Editing a nanobody against a bacterial four helix bundle protein

Target sequence, possibly one domain of the protein: MAGTIPERDWKIMKMASQNLLETFYKRINQQAIAILKEDTSSEHEKYLKLSQLMQNSNRMIGECFDDWRRSKLIVRLLALQHHGLLSPDLVDQLTEETQKTLKAFEEIRKEA

Starting nanobody, numbered sequentially along the chain: EVQLVESGGGLVQAGGSLRLSCVASGINFKHHLMAWYRQPPGNERDWVATILNNETLYADSVKGRFTVSRDNAKNTLYLQMNSLEPEDTATYYCWDGTNSIWGQGTLVTVSS

This is the structural model for those sequences.
């Protein structure tokens, strides 16, 4: 019996993950630039904001990209979706069962 | 300005072959996640094939008949379509998943 995670979904997301990580880095770098350009912040405040940005970014990397294995794929997909890294066009490449699962979790989250 | 332009579509009889091209301009897509989609008349857009570097994946409906490839020197993505069937009739779109952009499409009509 095939596992609960279709092989196609795993292969697609394994292929896409490096591209998604680069997108994440770009977003973080843009936020860092915005912090550095703030007119109303002292240099000390800018340093603290950058430190916090890096700490949050490392946590998000752990949620979205670390420990890639088939048993964790749904959790990773949900984390990517939560952080705006999972485009609808990439989701279209996944199996219908996985697409329905992602939609169901999104609906539950909105009602809570 | 980043653009993807598809070409190579046309009218072909069942059993025939076509090669589609997608030329990228304004970017180097060498390491990009690239894909082909198709939209049959009156239907939603369906995934066809994905390529990153030398790794490829195909929808079940096209496995063994279609081959995606790229020529990085020409910044061009290809879709070789063999053993065409009337249900392959669609507008075919090139997708750059790294930049989240689409081409304008090229129409393929397969007559019986």
């Amino acid at each position: 019996m095939a596992g609960t995670i279709p092989e196609r979904d795993w292969k697609i997301m394994k292929m896409a993950s490096q591209n998604l990580l680069e997108t994440f880095y770009k977003r973080i770098n843009q936020q860092a630039i915005a912090i550095l350009k703030e007119d109303t912040s002292s240099e000390h405040e800018k340093y603290l904001k950058l430190s916090q940005l890096m700490q949050n970014s490392n946590r998000m990397i752990g949620e979205c990209f670390d420990d890639w294995r088939r048993s964790k794929l749904i959790v990773r997909l949900l984390a990517l979706q939560h952080h705006g890294l999972l485009s609808p066009d990439l989701v279209d490449q996944l199996t219908e069962e996985t697409q329905k699962t992602l939609k169901a979790f999104e609906e539950i989250r909105k009602e809570a | 300005e980043v653009q993807l332009v598809e070409s190579g579509g046309g009218l072909v009889q069942a059993g025939g072959s076509l090669r589609l091209s997608c030329v990228a301009s304004g970017i180097n897509f060498k390491h990009h996640l690239m894909a082909w989609y198709r939209q049959p008349p009156g239907n939603e857009r369906d995934w066809v094939a994905t390529i990153l570097n030398n790794e490829t994946l195909y929808a079940d409906s096209v496995k063994g008949r279609f081959t995606v490839s790229r020529d990085n020197a020409k910044n061009t993505l290809y879709l070789q379509m063999n053993s065409l069937e009337p249900e392959d009739t669609a507008t075919y779109y090139c997708w750059d998943g790294t930049n989240s952009i689409w081409g304008q499409g090229t129409l393929v009509t397969v007559s019986s």

All structures and outcomes here are computed predictions, and none has been checked by experiment.

1. What does A35K, in the nanobody's CDR1 loop, do to the starting design? Prediction: The candidate is predicted to bind much more weakly. Ala35 only grazes the target's helical Gln93, and with lysine the complex cannot be modelled reliably. A long, charged side chain may not fit where a methyl group sits. The starting design remains the running best.

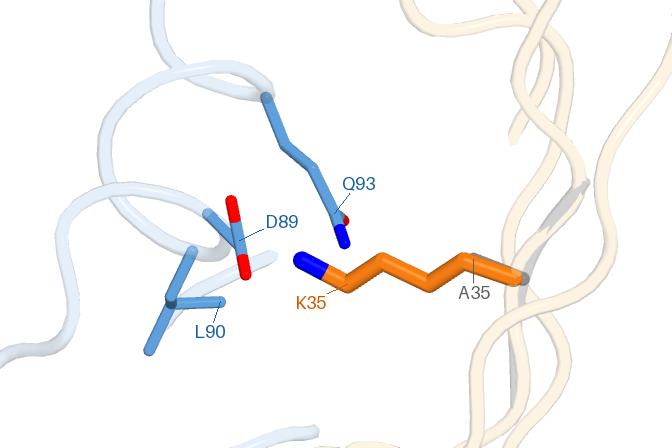
A35K overlaid on the earlier pose near Asp89, Leu90 and Gln93, with the old side chain gray, the new one orange and target residues blue. Throughout, dashed lines are the polar contacts of just the one model drawn; the description keeps to bonds found in a majority of the models.

2. How does L57I/G97Y, with one edit in CDR2 and one in CDR3, compare with the running best? Prediction: Much weaker binding is expected. Leu57 rests against the target's helical Lys11, Ile12 and Met15, while Gly97 hardly reaches the target's Asn19. The candidate has no dependable binding position, and this pair alone cannot separate the rebranching at 57 from the new ring at 97.

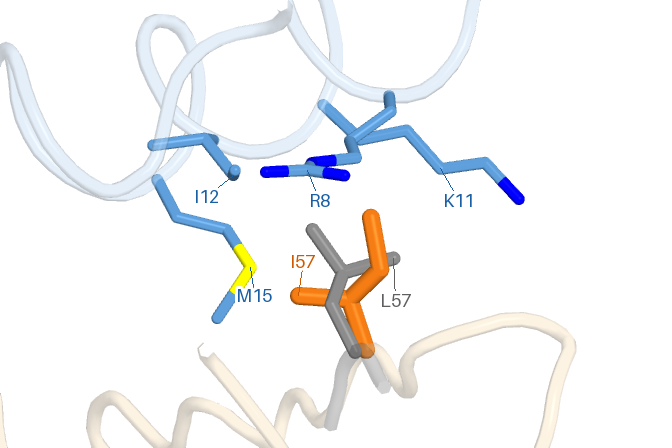
L57I beside the target's Arg8, Lys11, Ile12 and Met15.

3. What follows from T50M in CDR2? Prediction: The nanobody is predicted to bind far more weakly. Thr50 hydrogen-bonds to the target's Gln93, and with methionine no clear arrangement of the two proteins emerges. Methionine is longer and lacks the hydroxyl, so either crowding or the missing bond could be responsible.

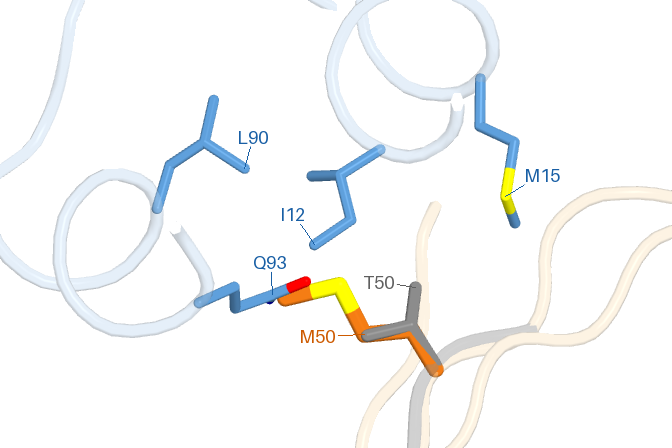
T50M overlaid on the earlier pose near the target's Ile12, Met15, Leu90 and Gln93.

4. How do the two CDR2 edits L52I/L57K fare? Prediction: Together they are predicted to weaken binding greatly. Both leucines lie against the target's Met15, and the candidate's placement becomes uncertain. Lysine at 57 would bring positive charge close to the target's Arg8 and Lys11, a plausible penalty, although L52I may also contribute.

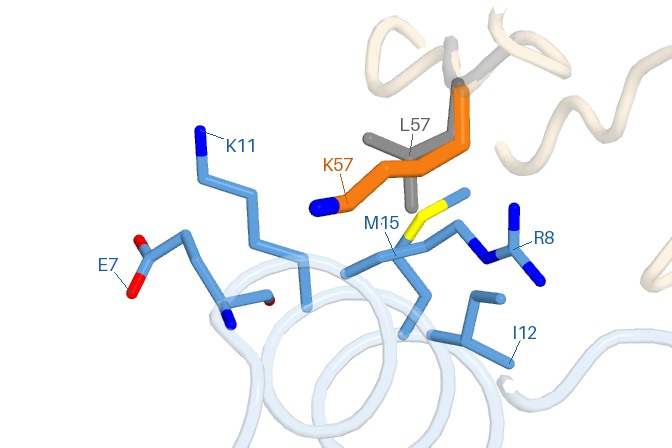
L57K overlaid on the earlier pose near the target's Glu7, Arg8, Lys11, Ile12 and Met15.

5. What happens with L33I/L57Y, in CDR1 and CDR2? Prediction: This candidate is expected to bind much more weakly. Leu33 ordinarily covers the target's Ala16, next to the helical patch under Leu57, but the edited nanobody cannot be placed with confidence. One edit moves a branch toward the backbone and the other adds a ring, and the pair does not show which matters.

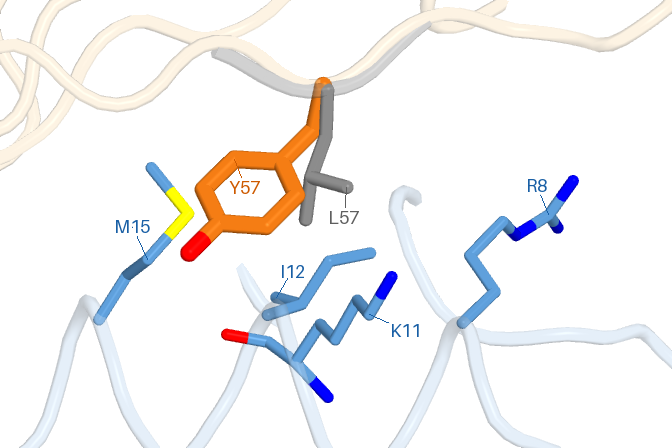
L57Y overlaid on the earlier pose near the target's Arg8, Lys11, Ile12 and Met15.

6. What is the effect of T50L? Prediction: Binding is predicted to be far weaker, and the model finds no convincing complex. Leucine cannot make Thr50's hydrogen bond to the target's Gln93. It is also larger than threonine, which suggests that extra hydrocarbon is a poor trade for a small polar group here.

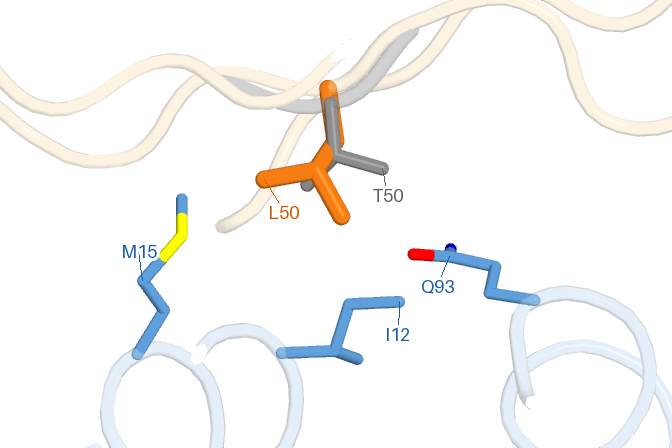
T50L overlaid on the earlier pose near the target's Ile12, Met15 and Gln93.

7. How does L57F compare with the running best? Prediction: It is predicted to bind much more weakly. Leucine's fit against the target's Lys11, Ile12 and Met15 gives way to an unresolved binding mode. Phenylalanine is also hydrophobic, so its size and rigid, flat shape are the likelier problem.

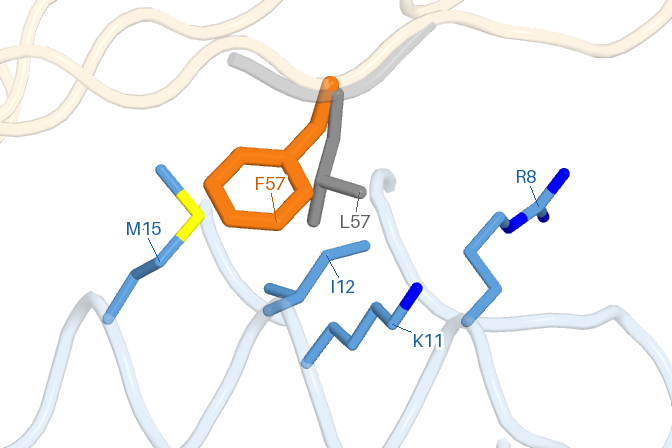
L57F overlaid on the earlier pose near the target's Arg8, Lys11, Ile12 and Met15.

8. What does T50Y/G97Q do? Prediction: The pair gives far weaker predicted binding, with no trustworthy structure to inspect. Tyrosine has a hydroxyl but holds it much farther out than Thr50 does, probably out of position for the target's Gln93. Glutamine simultaneously adds a polar side chain near the target's Asn19, so neither edit can be singled out.

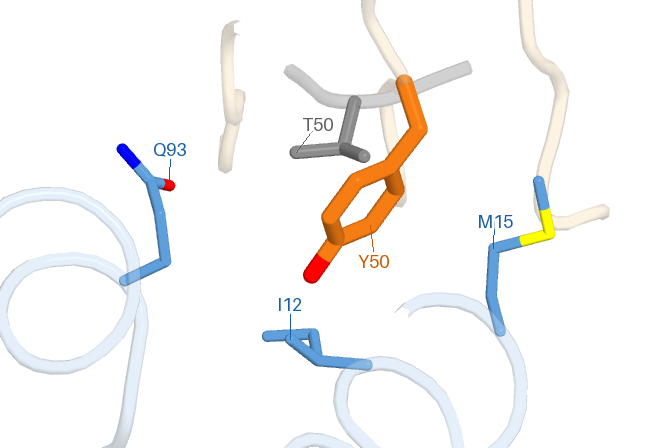
T50Y beside the target's Ile12, Met15 and Gln93.

9. How does G97Y behave on its own? Prediction: The candidate is predicted to bind far more weakly. Gly97 makes only marginal contact with the target's Asn19, and with tyrosine the nanobody has no settled position. The ring may be too bulky for the space. This edit could account for the result of candidate 2, leaving the effect of L57I unknown.

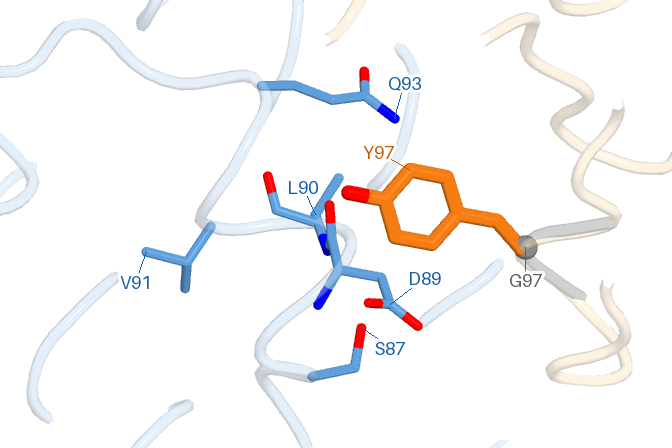
G97Y overlaid on the earlier pose near the target's Ser87, Asp89, Leu90, Val91 and Gln93.

10. What does L57Y do by itself? Prediction: Much weaker binding is computed, and the complex is poorly defined. As with phenylalanine, an aromatic ring seems ill suited to the spot Leu57 fills against the target's Lys11, Ile12 and Met15. Candidate 5 therefore says little about L33I.

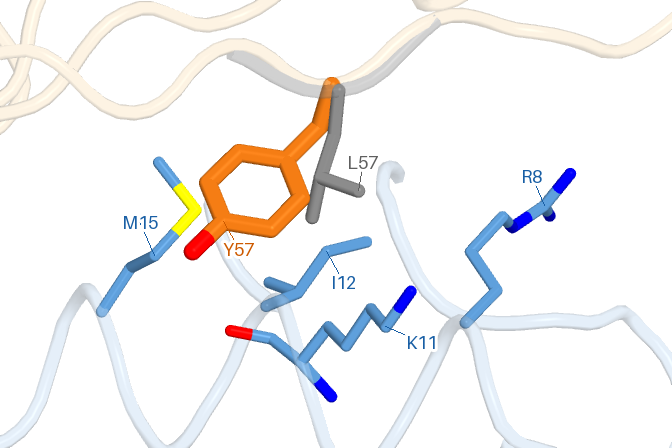
L57Y overlaid on the earlier pose beside the target's Arg8, Lys11, Ile12 and Met15.

11. What is the result of T50W? Prediction: The nanobody is expected to bind much more weakly. Tryptophan replaces the hydroxyl that bonds to the target's Gln93 with a large double ring, and no credible binding position remains. Every replacement so far at 50 is larger than threonine, so size and hydrogen bonding cannot be disentangled. The starting design is still the running best.

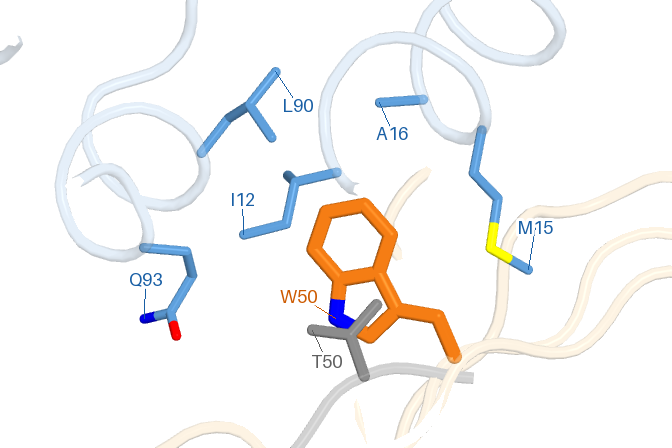
T50W beside the target's Ile12, Met15, Ala16, Leu90 and Gln93.

12. How does T98Q, in CDR3, change things? Prediction: The candidate is predicted to bind more tightly. Thr98 touches and hydrogen-bonds to the target's Asn19, whereas the longer glutamine bonds to Thr23, one helical turn farther on. The target's Asn19 gains hydrogen bonds to the backbones of the nanobody's His31 and Leu33, and Leu33 also comes to rest on the target's Met15. Glutamine's reach and amide group appear to suit this polar stretch. T98Q is carried into the running best.

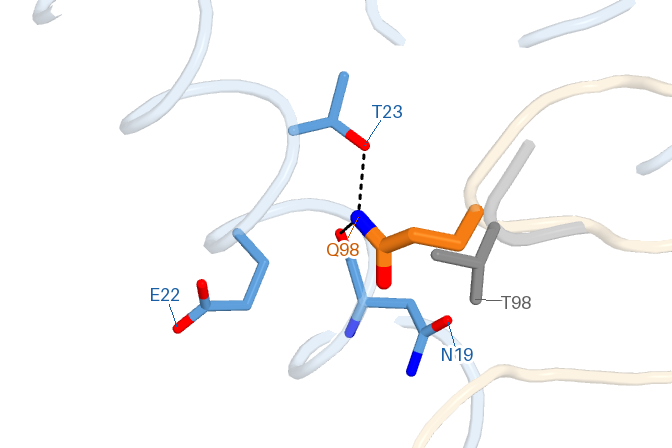
T98Q beside the target's Asn19, Glu22 and Thr23.

13. What does L57V do to the running best? Prediction: Tighter binding is predicted. Valine keeps leucine's contacts with the target's Lys11, Ile12 and Met15 and adds Arg8, although the nanobody's Trp95 loses touch with the target's Leu90. A shorter side chain may let CDR2 sit closer to the helix, which would also fit the results for rings here. The running best now carries L57V/T98Q.

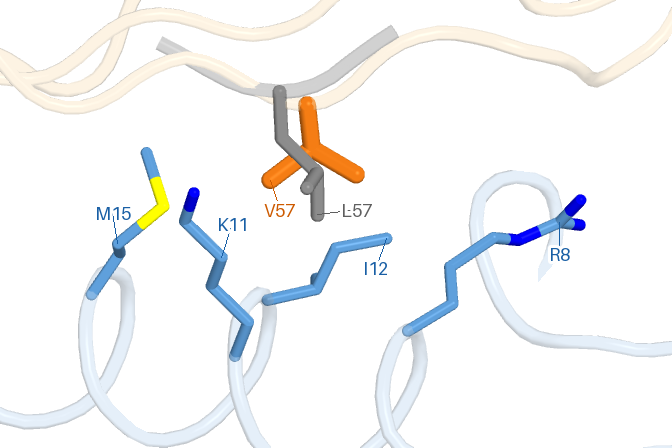
L57V beside the target's Arg8, Lys11, Ile12 and Met15.

14. How does I51L/G97D, in CDR2 and CDR3, fare? Prediction: It is predicted to bind far more weakly and is set aside. Ile51 just brushes the target's Met15, as Gly97 does Asn19, and the candidate yields no reliable model of the complex. Aspartate might bury a charge near the target's Leu20, or I51L might disturb the nanobody's own packing, but neither edit is tested alone.

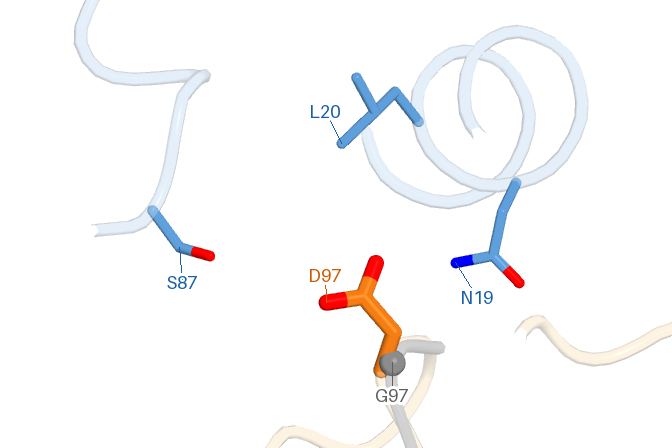
G97D overlaid on the earlier pose near the target's Asn19, Leu20 and Ser87.

15. What follows from W95K in CDR3? Prediction: Binding is expected to be much weaker. Like tryptophan, lysine lies against the target's Asp89, and it adds a salt bridge there. However, the nanobody's Trp102 loses its packing on Asp89, and the target's Asn19 loses both its bond to the Leu33 backbone and its packing with Gln98. The broad ring probably supports the surrounding interface in a way one charge pair cannot replace. Trp95 stays.

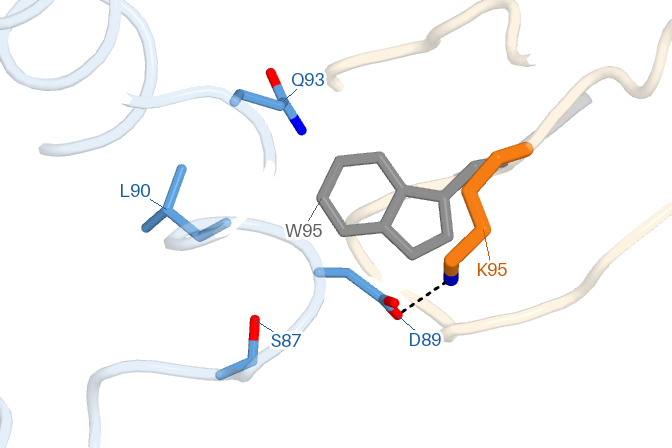
W95K beside the target's Ser87, Asp89, Leu90 and Gln93.

16. What happens with L52K/G97L, in CDR2 and CDR3? Prediction: This pair is predicted to bind more tightly. Lys52 keeps leucine's packing on the target's Met15 and adds a hydrogen bond to that residue's backbone. Where glycine made almost no contact, Leu97 nestles against the target's Ala16, Asn19, Leu20 and Leu90. The nanobody's Trp95 also regains Leu90, and Gln98 forms a hydrogen bond to Asn19. Leucine seems to fill a largely nonpolar gap without tyrosine's bulk, but the credit cannot be divided between the edits. Both join the running best.

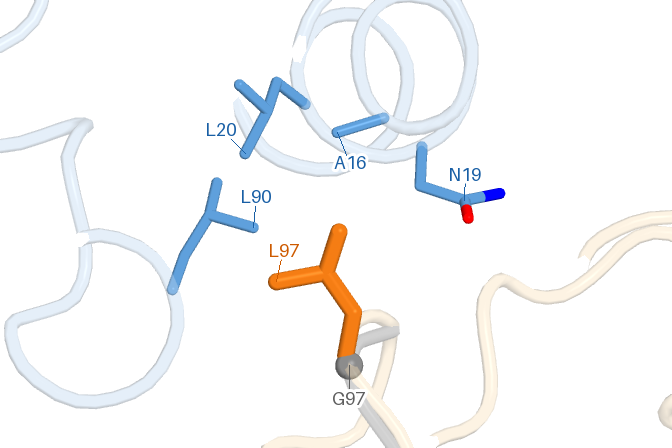
G97L beside the target's Ala16, Asn19, Leu20 and Leu90.

17. What is the effect of H31Y in CDR1? Prediction: Predicted binding is about the same. Position 31 bonds to the target's Asn19 through its backbone, which tyrosine does just as histidine does. The nanobody's Glu55 picks up contact with the target's Lys11, to no clear benefit, and the edit is not kept.

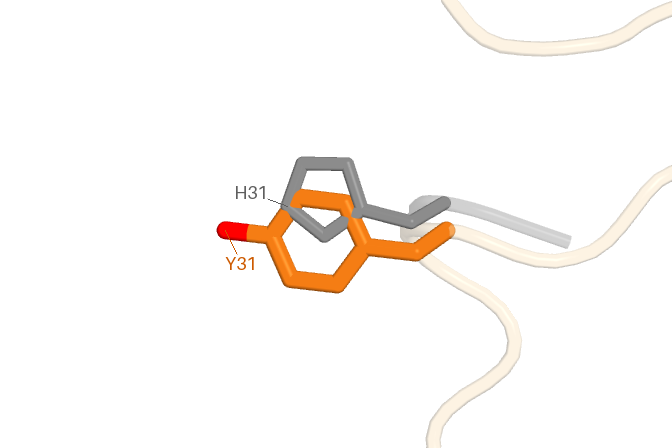
H31Y, with no target residue close enough to be drawn.

18. How does H31Y/E55D compare with the running best? Prediction: The candidate is expected to bind about as tightly. Tyr31 retains the backbone bond to the target's Asn19, and Asp55 in CDR2 rests on the target's Met15 as glutamate does. The shorter acid appears to serve equally well, and neither edit is carried forward.

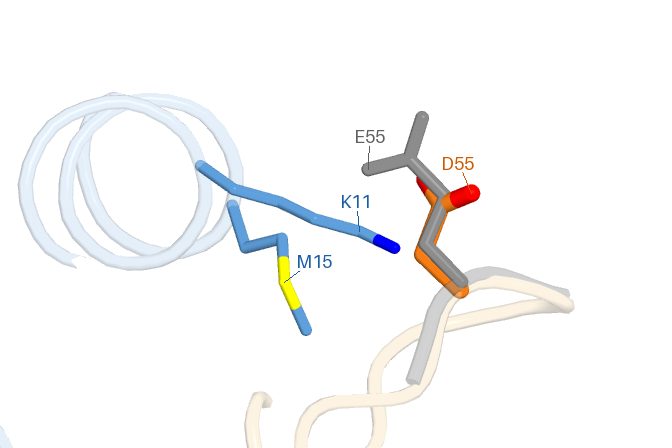
E55D beside the target's Lys11 and Met15.

19. What does N53G, in CDR2, do? Prediction: Binding is predicted to be essentially unchanged. Neither asparagine nor glycine makes lasting contact with the target. A salt bridge appears between the nanobody's Glu55 and the target's Lys11, but it may be too exposed to water to matter. The running best stands.

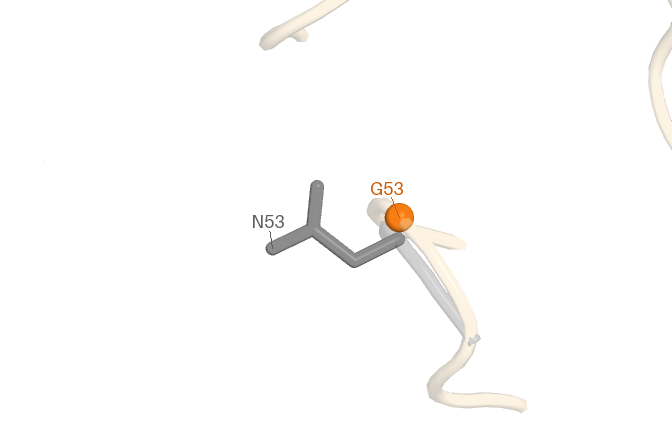
N53G, with no target residue near enough to be shown.

The best design overall is candidate 16, which carries L52K/L57V/G97L/T98Q. It is predicted to bind much more tightly than the starting design, with moderate confidence in the modelled interface.

Final sequence: EVQLVESGGGLVQAGGSLRLSCVASGINFKHHLMAWYRQPPGNERDWVATIKNNETVYADSVKGRFTVSRDNAKNTLYLQMNSLEPEDTATYYCWDLQNSIWGQGTLVTVSS

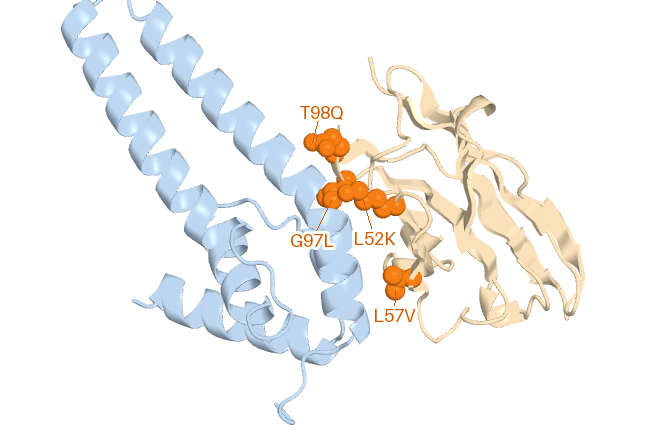
The whole final complex, with the target pale blue, the nanobody pale orange and side chains that differ from the start as orange spheres.

The predictions favor a binder that spans two helical patches of this target, Arg8 to Thr23 and Asp89 to Gln93. On the first, they favor compact valine at 57, covering the target's Arg8, Lys11, Ile12 and Met15, with Leu33 on Met15 and Ala16. The polar end suits glutamine at 98, which bonds to the target's Asn19 and Thr23, while the nanobody's backbone at 31 and 33 also holds Asn19. Lysine at 52, bonded to the target's Met15 backbone, and leucine at 97, bridging the patches through Leu20 and Leu90, are favored as a pair.

On the second patch, the predictions favor keeping small, polar Thr50 for the target's Gln93 and broad Trp95 for Asp89 and Leu90. The framework residues Tyr37, Trp47 and Trp102, never edited, complete this surface through hydrogen bonds and packing with the target's Asp89 and Gln93, and Trp47 also reaches Arg8 and Ile12.

The predictions argue against larger side chains at 50, aromatic rings at 57, tyrosine at 97 and lysine at 35 or 95. The edits tried at 31, 53 and 55 make little difference. A close fit appears to count for more here than added bulk or an extra salt bridge.